# Substitutions in a nanobody against a bacterial DUF4258 domain-containing protein

The nanobody covered a surface of its target, a bacterial DUF4258 domain-containing protein, formed mainly by β-strands and nearby loops that mixed charged and hydrophobic side chains. All structures and binding effects described here were computed, not measured.

Target sequence: MERLFWTKHSEAKMSFYHLSKQRVQRVLHTPKRIEEGIAPNTIAIMQVAGSQKHPYEIWVMLQETKTRRKIISAWRYPGRTKPGQPLPEEILREIREVRI

Starting nanobody: AVQLQASGGGFVQPGGSLRLSCAASGFTVSTSMMGWFRQAPGKEREFVSYIYDGLGFTYYADSVKGRFTISRDNSKNTVYLQMNSLRAEDTATYYCAKVRSLDTDGNRALADYWGQGTQVTVSS

The predicted pose of the binder on its target:
Amino acid sequence: MERLFWTKHSEAKMSFYHLSKQRVQRVLHTPKRIEEGIAPNTIAIMQVAGSQKHPYEIWVMLQETKTRRKIISAWRYPGRTKPGQPLPEEILREIREVRI
Amino acid sequence: AVQLQASGGGFVQPGGSLRLSCAASGFTVSTSMMGWFRQAPGKEREFVSYIYDGLGFTYYADSVKGRFTISRDNSKNTVYLQMNSLRAEDTATYYCAKVRSLDTDGNRALADYWGQGTQVTVSS
Repeated sequence: MERLFWTKHSEAKMSFYHLSKQRVQRVLHTPKRIEEGIAPNTIAIMQVAGSQKHPYEIWVMLQETKTRRKIISAWRYPGRTKPGQPLPEEILREIREVRI
Repeated sequence: AVQLQASGGGFVQPGGSLRLSCAASGFTVSTSMMGWFRQAPGKEREFVSYIYDGLGFTYYADSVKGRFTISRDNSKNTVYLQMNSLRAEDTATYYCAKVRSLDTDGNRALADYWGQGTQVTVSS
């Protein structure tokens, strides 16, 4: 596992969404989808979670620096996003909110 | 102008090795999400491997794990795919791309730029 740095913003979001560091690390290890972020050197990655009856996705934003990987945000999105379609505005707002 | 130039394909026997190269110009490989994809005749293009930015974090399709290695040389702005233990099933045209969105099961990729393909043929 690469060295991880957790920003204050990411820790606050994780607390709000009840996401442990271990859960976020699982998304890093086995992502289902990887999206280029808006800010330089950022990506948003996602893992499918929940059940068919209660589906959700776990999204994590990363920023790569020369020396470390920063977890800059994480959240739960209720439902399923479709590959190749525009991301829901809720997810786009989360991506835009993280300014570097 | 952006260019991605893939090379290194050829004919090889099962169990053999090839190294593909993807030289990029017009953008910086080390700050981009770069990937290798392949397409066999009559099949959909599928994900092979990607390399993400900075620290060289990599991911591989299950069908190639342990046999293929993606790498990059930032001084040459080039991505490589080392293919070992080649099988007939690996026969395809191989493409490199600068990727914007990727499903890791290989079904979907949205790329800013695609390279021209290089043919890999594995036959006895």

Numbering runs sequentially along each chain, not by an antibody scheme. At the start, the binder's CDR3 loop paired backbone to backbone with the target strand from K32 to E36, while CDR1 and CDR2 lay over target I34 and its surroundings. Each mutant was made from, and compared with, the incumbent, the best design so far. Substituted residues always belong to the binder.

(1) G54R + T104F replaced a glycine that grazed target E64 and a threonine that packed against target K32 and I34 and hydrogen-bonded to the backbone of P31 and K32. The mutant scored below the starting design. R54 made little contact, and F104 kept the main-chain pairing but lost the side-chain hydrogen bonds. The missing hydroxyl may have mattered, though neither substitution was tested alone.

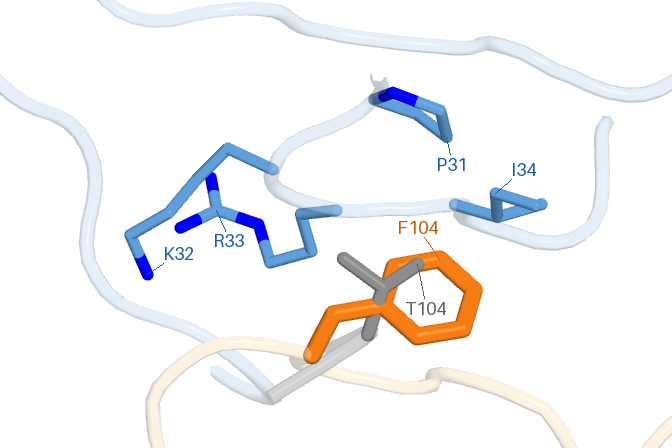
T104F is shown with the old side chain in gray, the new one in orange and target P31, K32, R33 and I34 in blue. In every panel, a dashed line is a polar contact in that particular model; the discussion ignores those that don't recur across predictions.

(2) D105E lengthened a CDR3 side chain that formed a salt bridge with target K32. Predicted binding was about the same, and the incumbent stayed. E105 touched K32 without the bridge, suggesting that this ion pair contributed little.

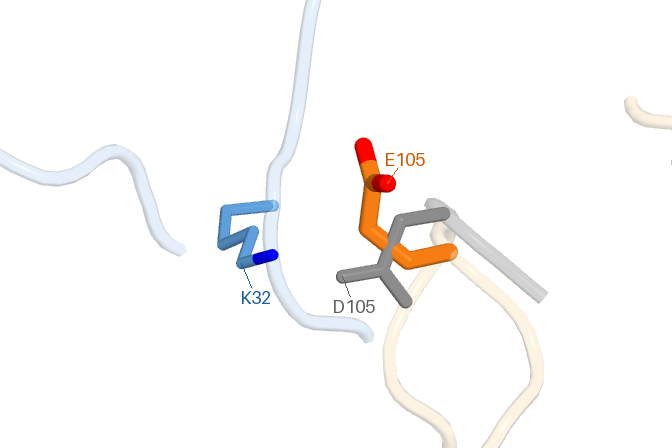
D105E is shown beside target K32.

(3) M33Y put an aromatic ring in place of a CDR1 methionine resting on target I34. It was predicted to bind far worse. Y33 left I34 for target E36 and I43 and hydrogen-bonded to the T42 backbone. Despite those contacts, the ring was probably too bulky for the site.

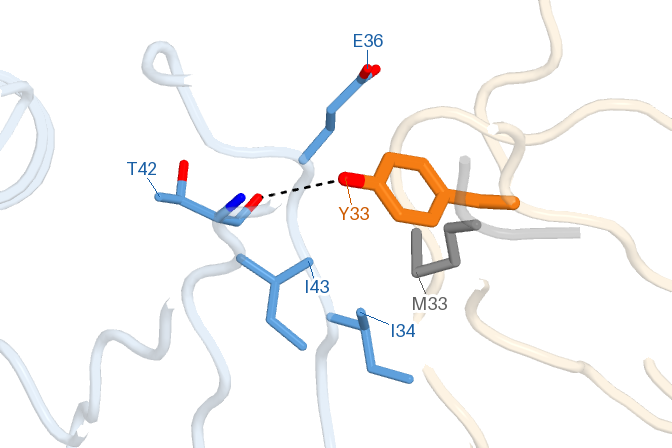
M33Y is shown among target I34, E36, T42 and I43.

(4) M33Q + L102I changed the same methionine and a CDR3 leucine whose backbone paired with target I34. The mutant scored above the incumbent and replaced it, carrying both substitutions forward. Q33 only brushed target I34, E35 and E36, I102 kept the pairing, and binder F57 gained contact with I34. That packing may have helped, but the gain could not be assigned to either substitution.

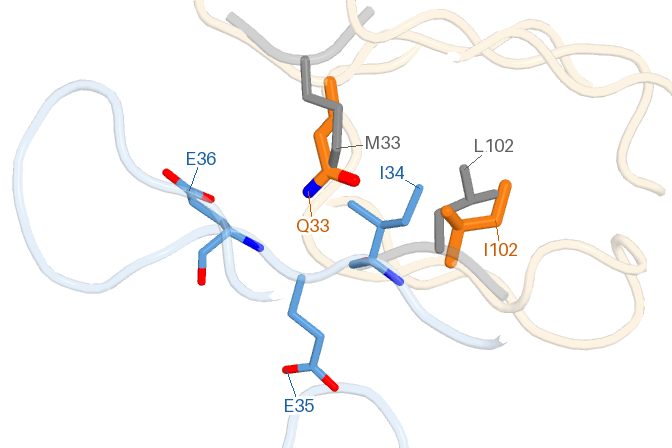
M33Q + L102I is shown with target I34, E35 and E36.

(5) D103S + D105E altered two CDR3 aspartates, salt-bridged to target R33 and K32 respectively. The result was a poorer predicted binder. The pose shifted, with S103 against target P83 and E105 against K32. Both bridges were gone; since D105E had been neutral earlier, the one to R33 seemed the costlier loss.

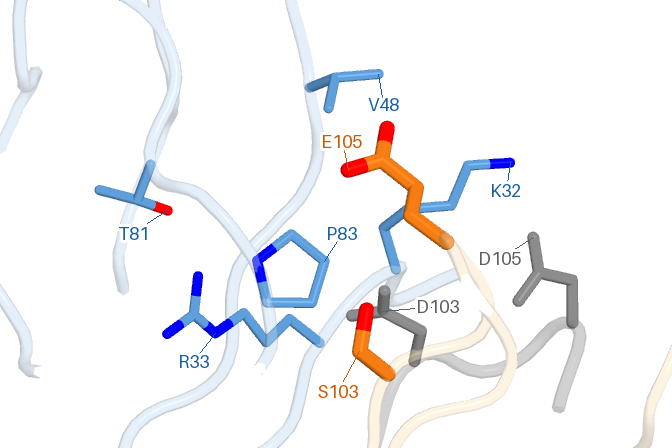
D103S + D105E is shown near target K32, R33 and P83.

(6) S32A + D103S changed a CDR1 serine with no stable target contact and the aspartate paired with target R33. Binding was predicted to be weaker. A32 also made no lasting contact, and S103 again lay against target P83, which probably did not make up for the lost charge pair.

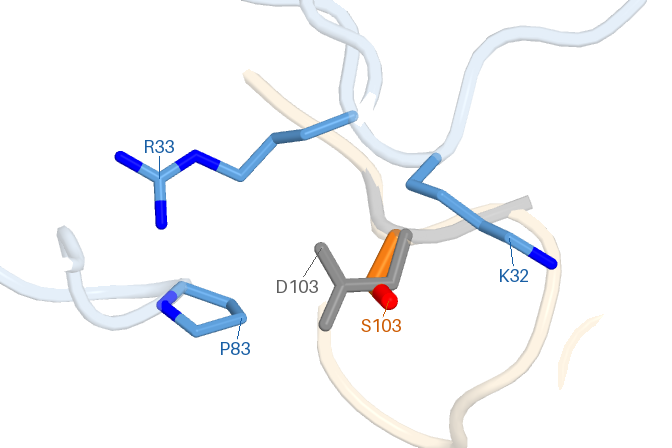
D103S is shown with target K32, R33 and P83.

(7) N107S shortened a CDR3 residue that had no persistent contact with the target. The mutant scored about level with the incumbent and was not kept. S107 was equally unengaged, which likely explained the indifference.

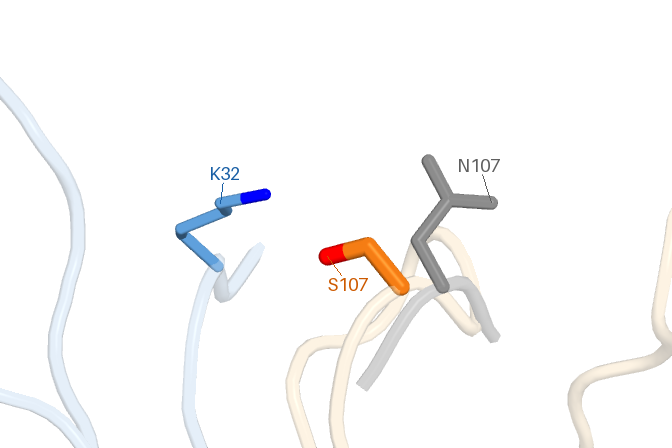
N107S is shown with target K32.

(8) L55H replaced a CDR2 leucine lying against target L62 and R69. It was predicted to bind worse. H55 instead touched target E2 and hydrogen-bonded to the K66 backbone, while hydrogen bonds from binder T31 to target N41 and from binder G54 to target R69 disappeared. The polar ring presumably suited the L62 patch less well than leucine.

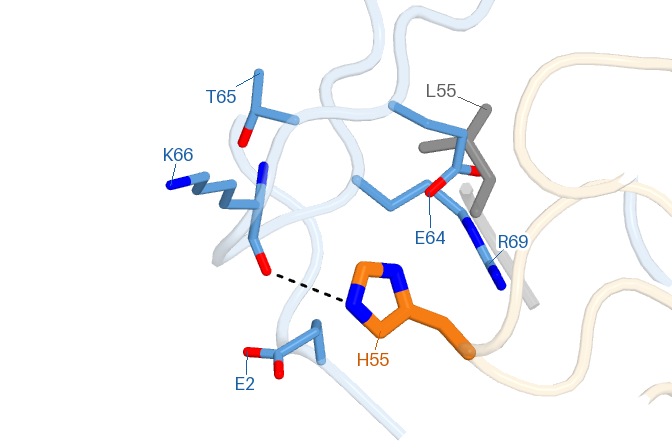
L55H is shown near target E2, K66 and R69, with the old binder laid onto the new pose.

(9) L55D placed a carboxylate at the same contact with target L62 and R69. This mutant scored far below the incumbent. The nanobody adopted a different pose, in which D55 hydrogen-bonded to target H29. Although an arginine was nearby, the original site apparently favored nonpolar packing over a charge that would be costly to bury.

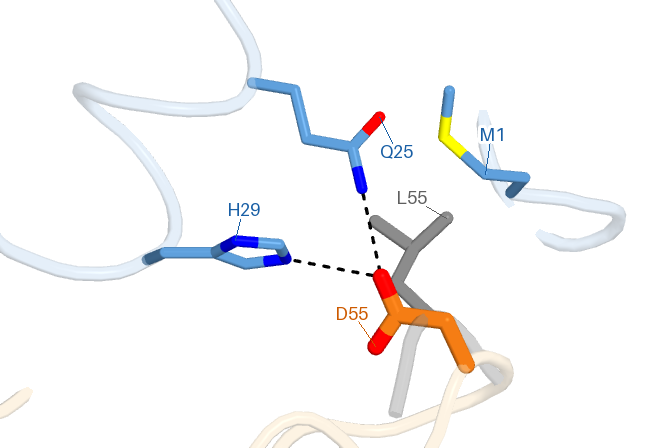
L55D is shown with target M1, Q25 and H29, with the old binder superimposed on the new pose.

(10) D103Q exchanged the aspartate bridged to target R33 for a longer, neutral amide. The mutant was predicted to bind more weakly. Q103 lay against target R33 and P83 but could not form a salt bridge. As a lone substitution, it gave the most direct indication that the charge pair mattered.

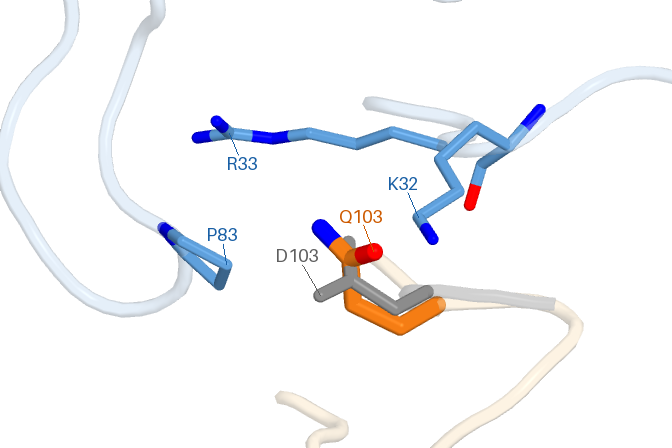
D103Q is shown beside target K32, R33 and P83.

(11) R100H changed a CDR3 arginine whose backbone paired with target E36. It gave a far poorer predicted binder. H100 kept the pairing and added a hydrogen bond and packing with E36, so local contacts did not explain the result. Losing positive charge near that glutamate may have contributed, as may the loss of the hydrogen bonds from binder T31 and G54.

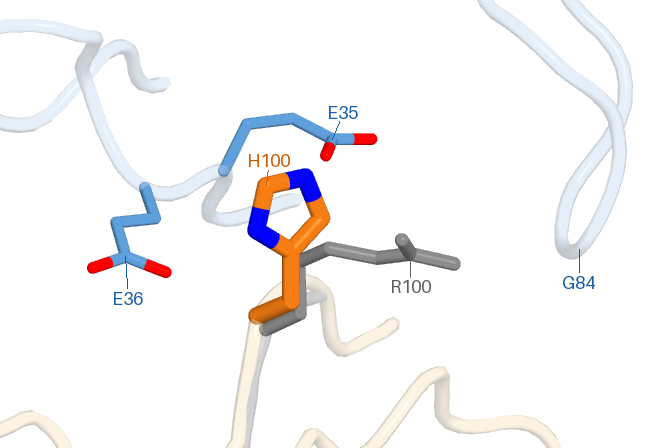
R100H is shown with target E35, E36 and G84.

(12) Y52F + L110P altered a CDR2 tyrosine packed against target I43 and a CDR3 leucine against target G84. Predicted binding was far worse. F52 touched target N41, T42 and I43, whereas P110 scarcely reached G84. Proline may have strained CDR3, or the tyrosine hydroxyl may have been useful; the two effects were not separated.

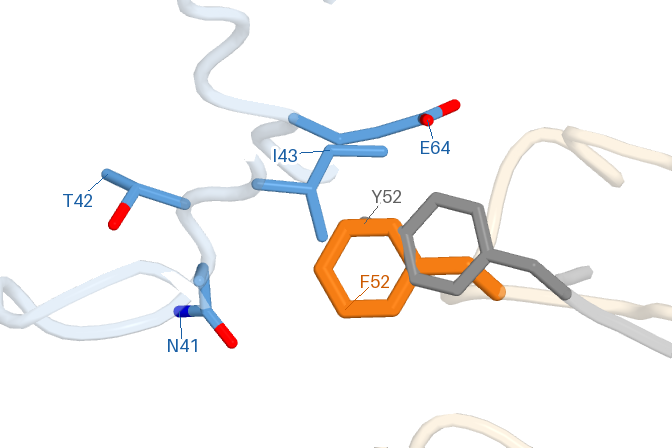
Y52F is shown among target N41, T42, I43 and E64.

(13) I102L + D103S restored leucine at the position paired with target I34 and removed the carboxylate facing target R33. The mutant scored far below the incumbent. L102 kept the pairing and packed against I34, while S103 traded the bridge for contact with target P83. The drop exceeded those of the earlier D103S mutants, hinting that isoleucine served better than leucine at 102.

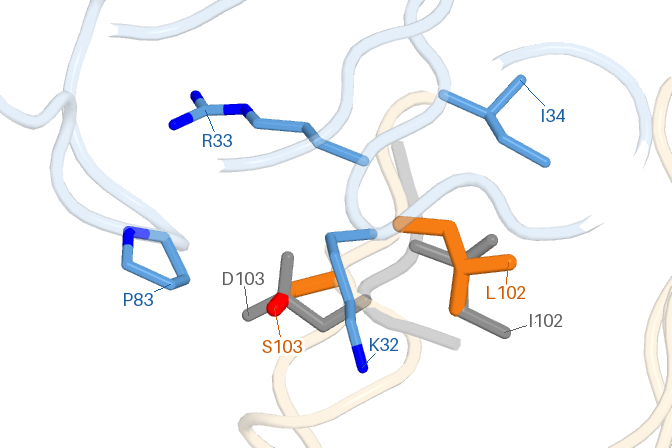
I102L + D103S is shown with target K32, R33, I34 and P83.

(14) D103N + L110R neutralized the partner of target R33 and put a positive charge where leucine had touched target G84. Predicted binding was essentially unchanged, and the incumbent remained. In a shifted pose, N103 rested on target P83 and R110 formed a salt bridge with target E35. The new bridge may have offset the lost one.

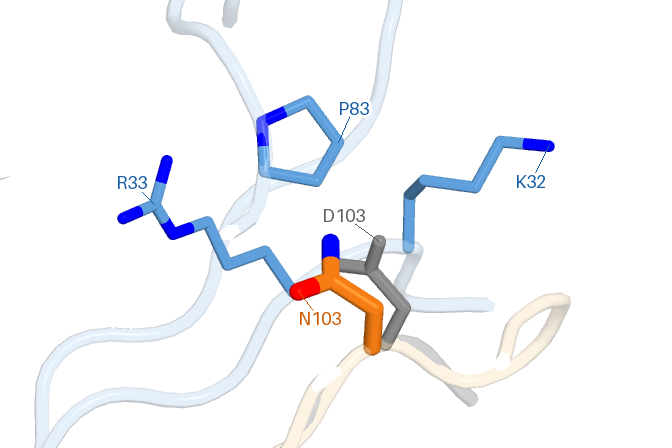
D103N is shown near target K32, R33 and P83.

(15) T104G removed a side chain that hydrogen-bonded to the backbone of target P31 and K32 and packed against both residues and I34. The mutant was predicted to bind worse. Only the main-chain bond to K32 survived at this position, and binder D105 lost its salt bridge. Fewer contacts and a more flexible loop were plausible causes.

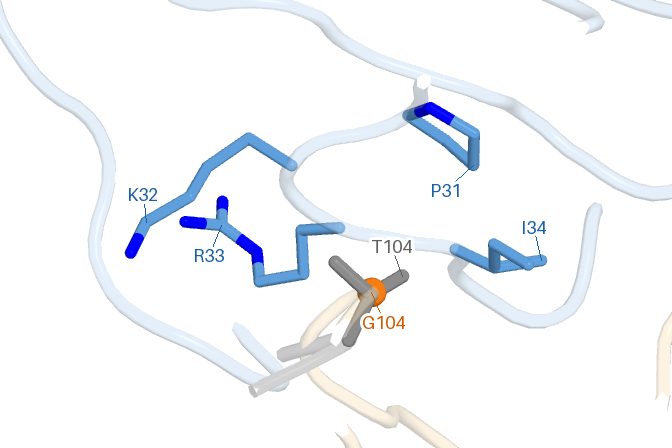
T104G is shown along target P31, K32, R33 and I34.

(16) T104W introduced a large ring at the same contact with target P31, K32 and I34. It scored below the incumbent. W104 retained the main-chain bond and the packing on I34, but not the side-chain hydrogen bonds. Phenylalanine, glycine and tryptophan all lacked those bonds, pointing to the threonine hydroxyl rather than size alone.

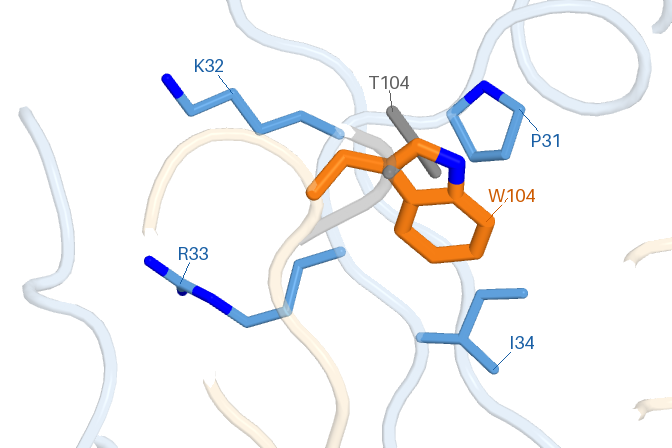
T104W is shown beside target P31, K32, R33 and I34.

(17) Q33L put a hydrophobic residue in place of the glutamine that lightly touched target I34, E35 and E36. This was a poorer predicted binder, even though L33 packed against I34. The contacts offered no clear explanation, although an unbranched, polar-tipped side chain may fit better beside the glutamates.

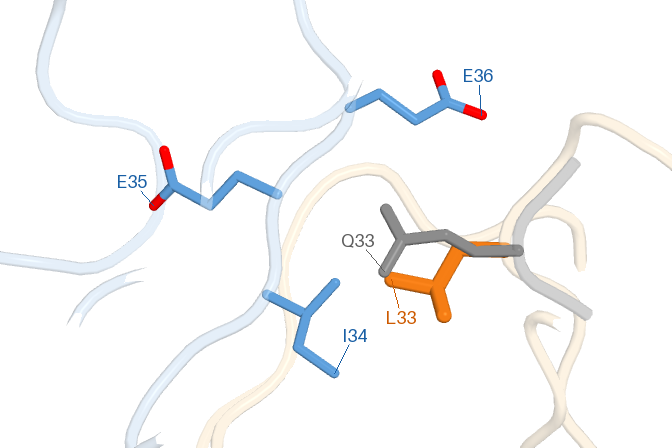
Q33L is shown with target I34, E35 and E36.

(18) Y50N + D105K shrank a CDR2 tyrosine resting on target I34 and reversed the charge paired with target K32. The mutant was predicted to bind far more weakly. Both new residues made only marginal contact with those partners. Lost aromatic packing and repulsion between lysines could each have contributed.

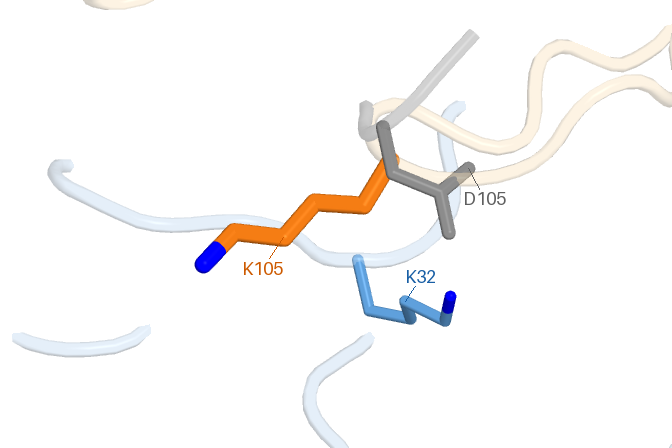
D105K is shown beside target K32.

(19) I102Y placed an aromatic side chain on the residue whose backbone paired with target I34. The mutant was predicted to bind more tightly and became the incumbent. Y102 kept the pairing without adding contacts of its own; binder T31 gained packing with target E64 and binder D103 with target P83, while binder T104 lost its packing with target P31. The benefit may have been indirect, through the seating of the loops.

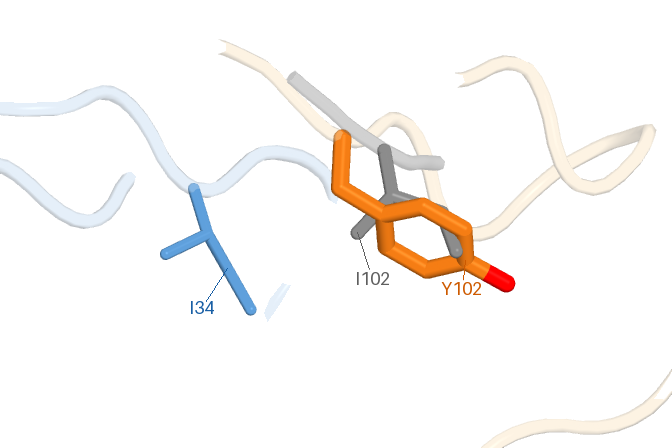
I102Y is shown with target I34.

The best design was mutant 19, which differed from the starting nanobody by M33Q + L102Y. It scored far above the start, and its interface was predicted with confidence.

Final nanobody: AVQLQASGGGFVQPGGSLRLSCAASGFTVSTSQMGWFRQAPGKEREFVSYIYDGLGFTYYADSVKGRFTISRDNSKNTVYLQMNSLRAEDTATYYCAKVRSYDTDGNRALADYWGQGTQVTVSS

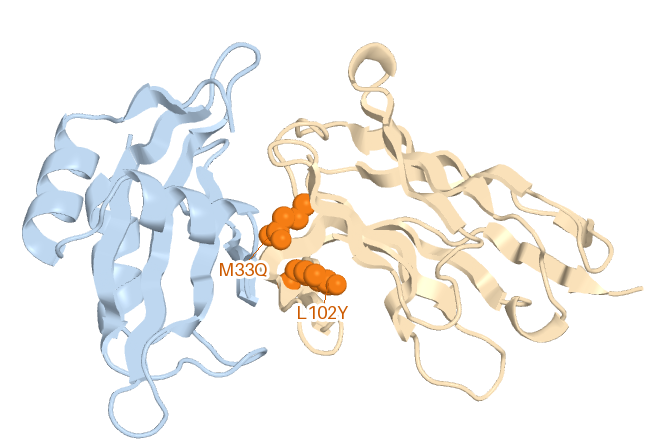
The final complex is shown with the target in pale blue, the binder in pale orange and the side chains changed by M33Q + L102Y as orange spheres.

Overall, the predictions favored a CDR3 that paired with the target's K32–E36 strand through the backbones of binder positions 100, 102 and 104. Of the side chains tried, they preferred arginine at 100, tyrosine at 102 and threonine, with its hydrogen-bonding hydroxyl, at 104. Complementary charges lined this strand, with binder D103 facing target R33, binder D105 facing target K32 and the untested binder K98 facing target E36. Binder position 105 tolerated glutamate, and 107 tolerated serine.

Outside CDR3, the predictions favored glutamine at binder position 33 and a nonpolar leucine at 55, against target L62 and R69, with binder Y50 and Y52 retained over target I34 and I43. They disfavored tyrosine or leucine at 33, histidine or aspartate at 55, histidine at 100, glycine or a large ring at 104, and a neutral residue at 103, except when asparagine came with L110R. Y52F + L110P and Y50N + D105K were strongly disfavored, but were assessed only as pairs.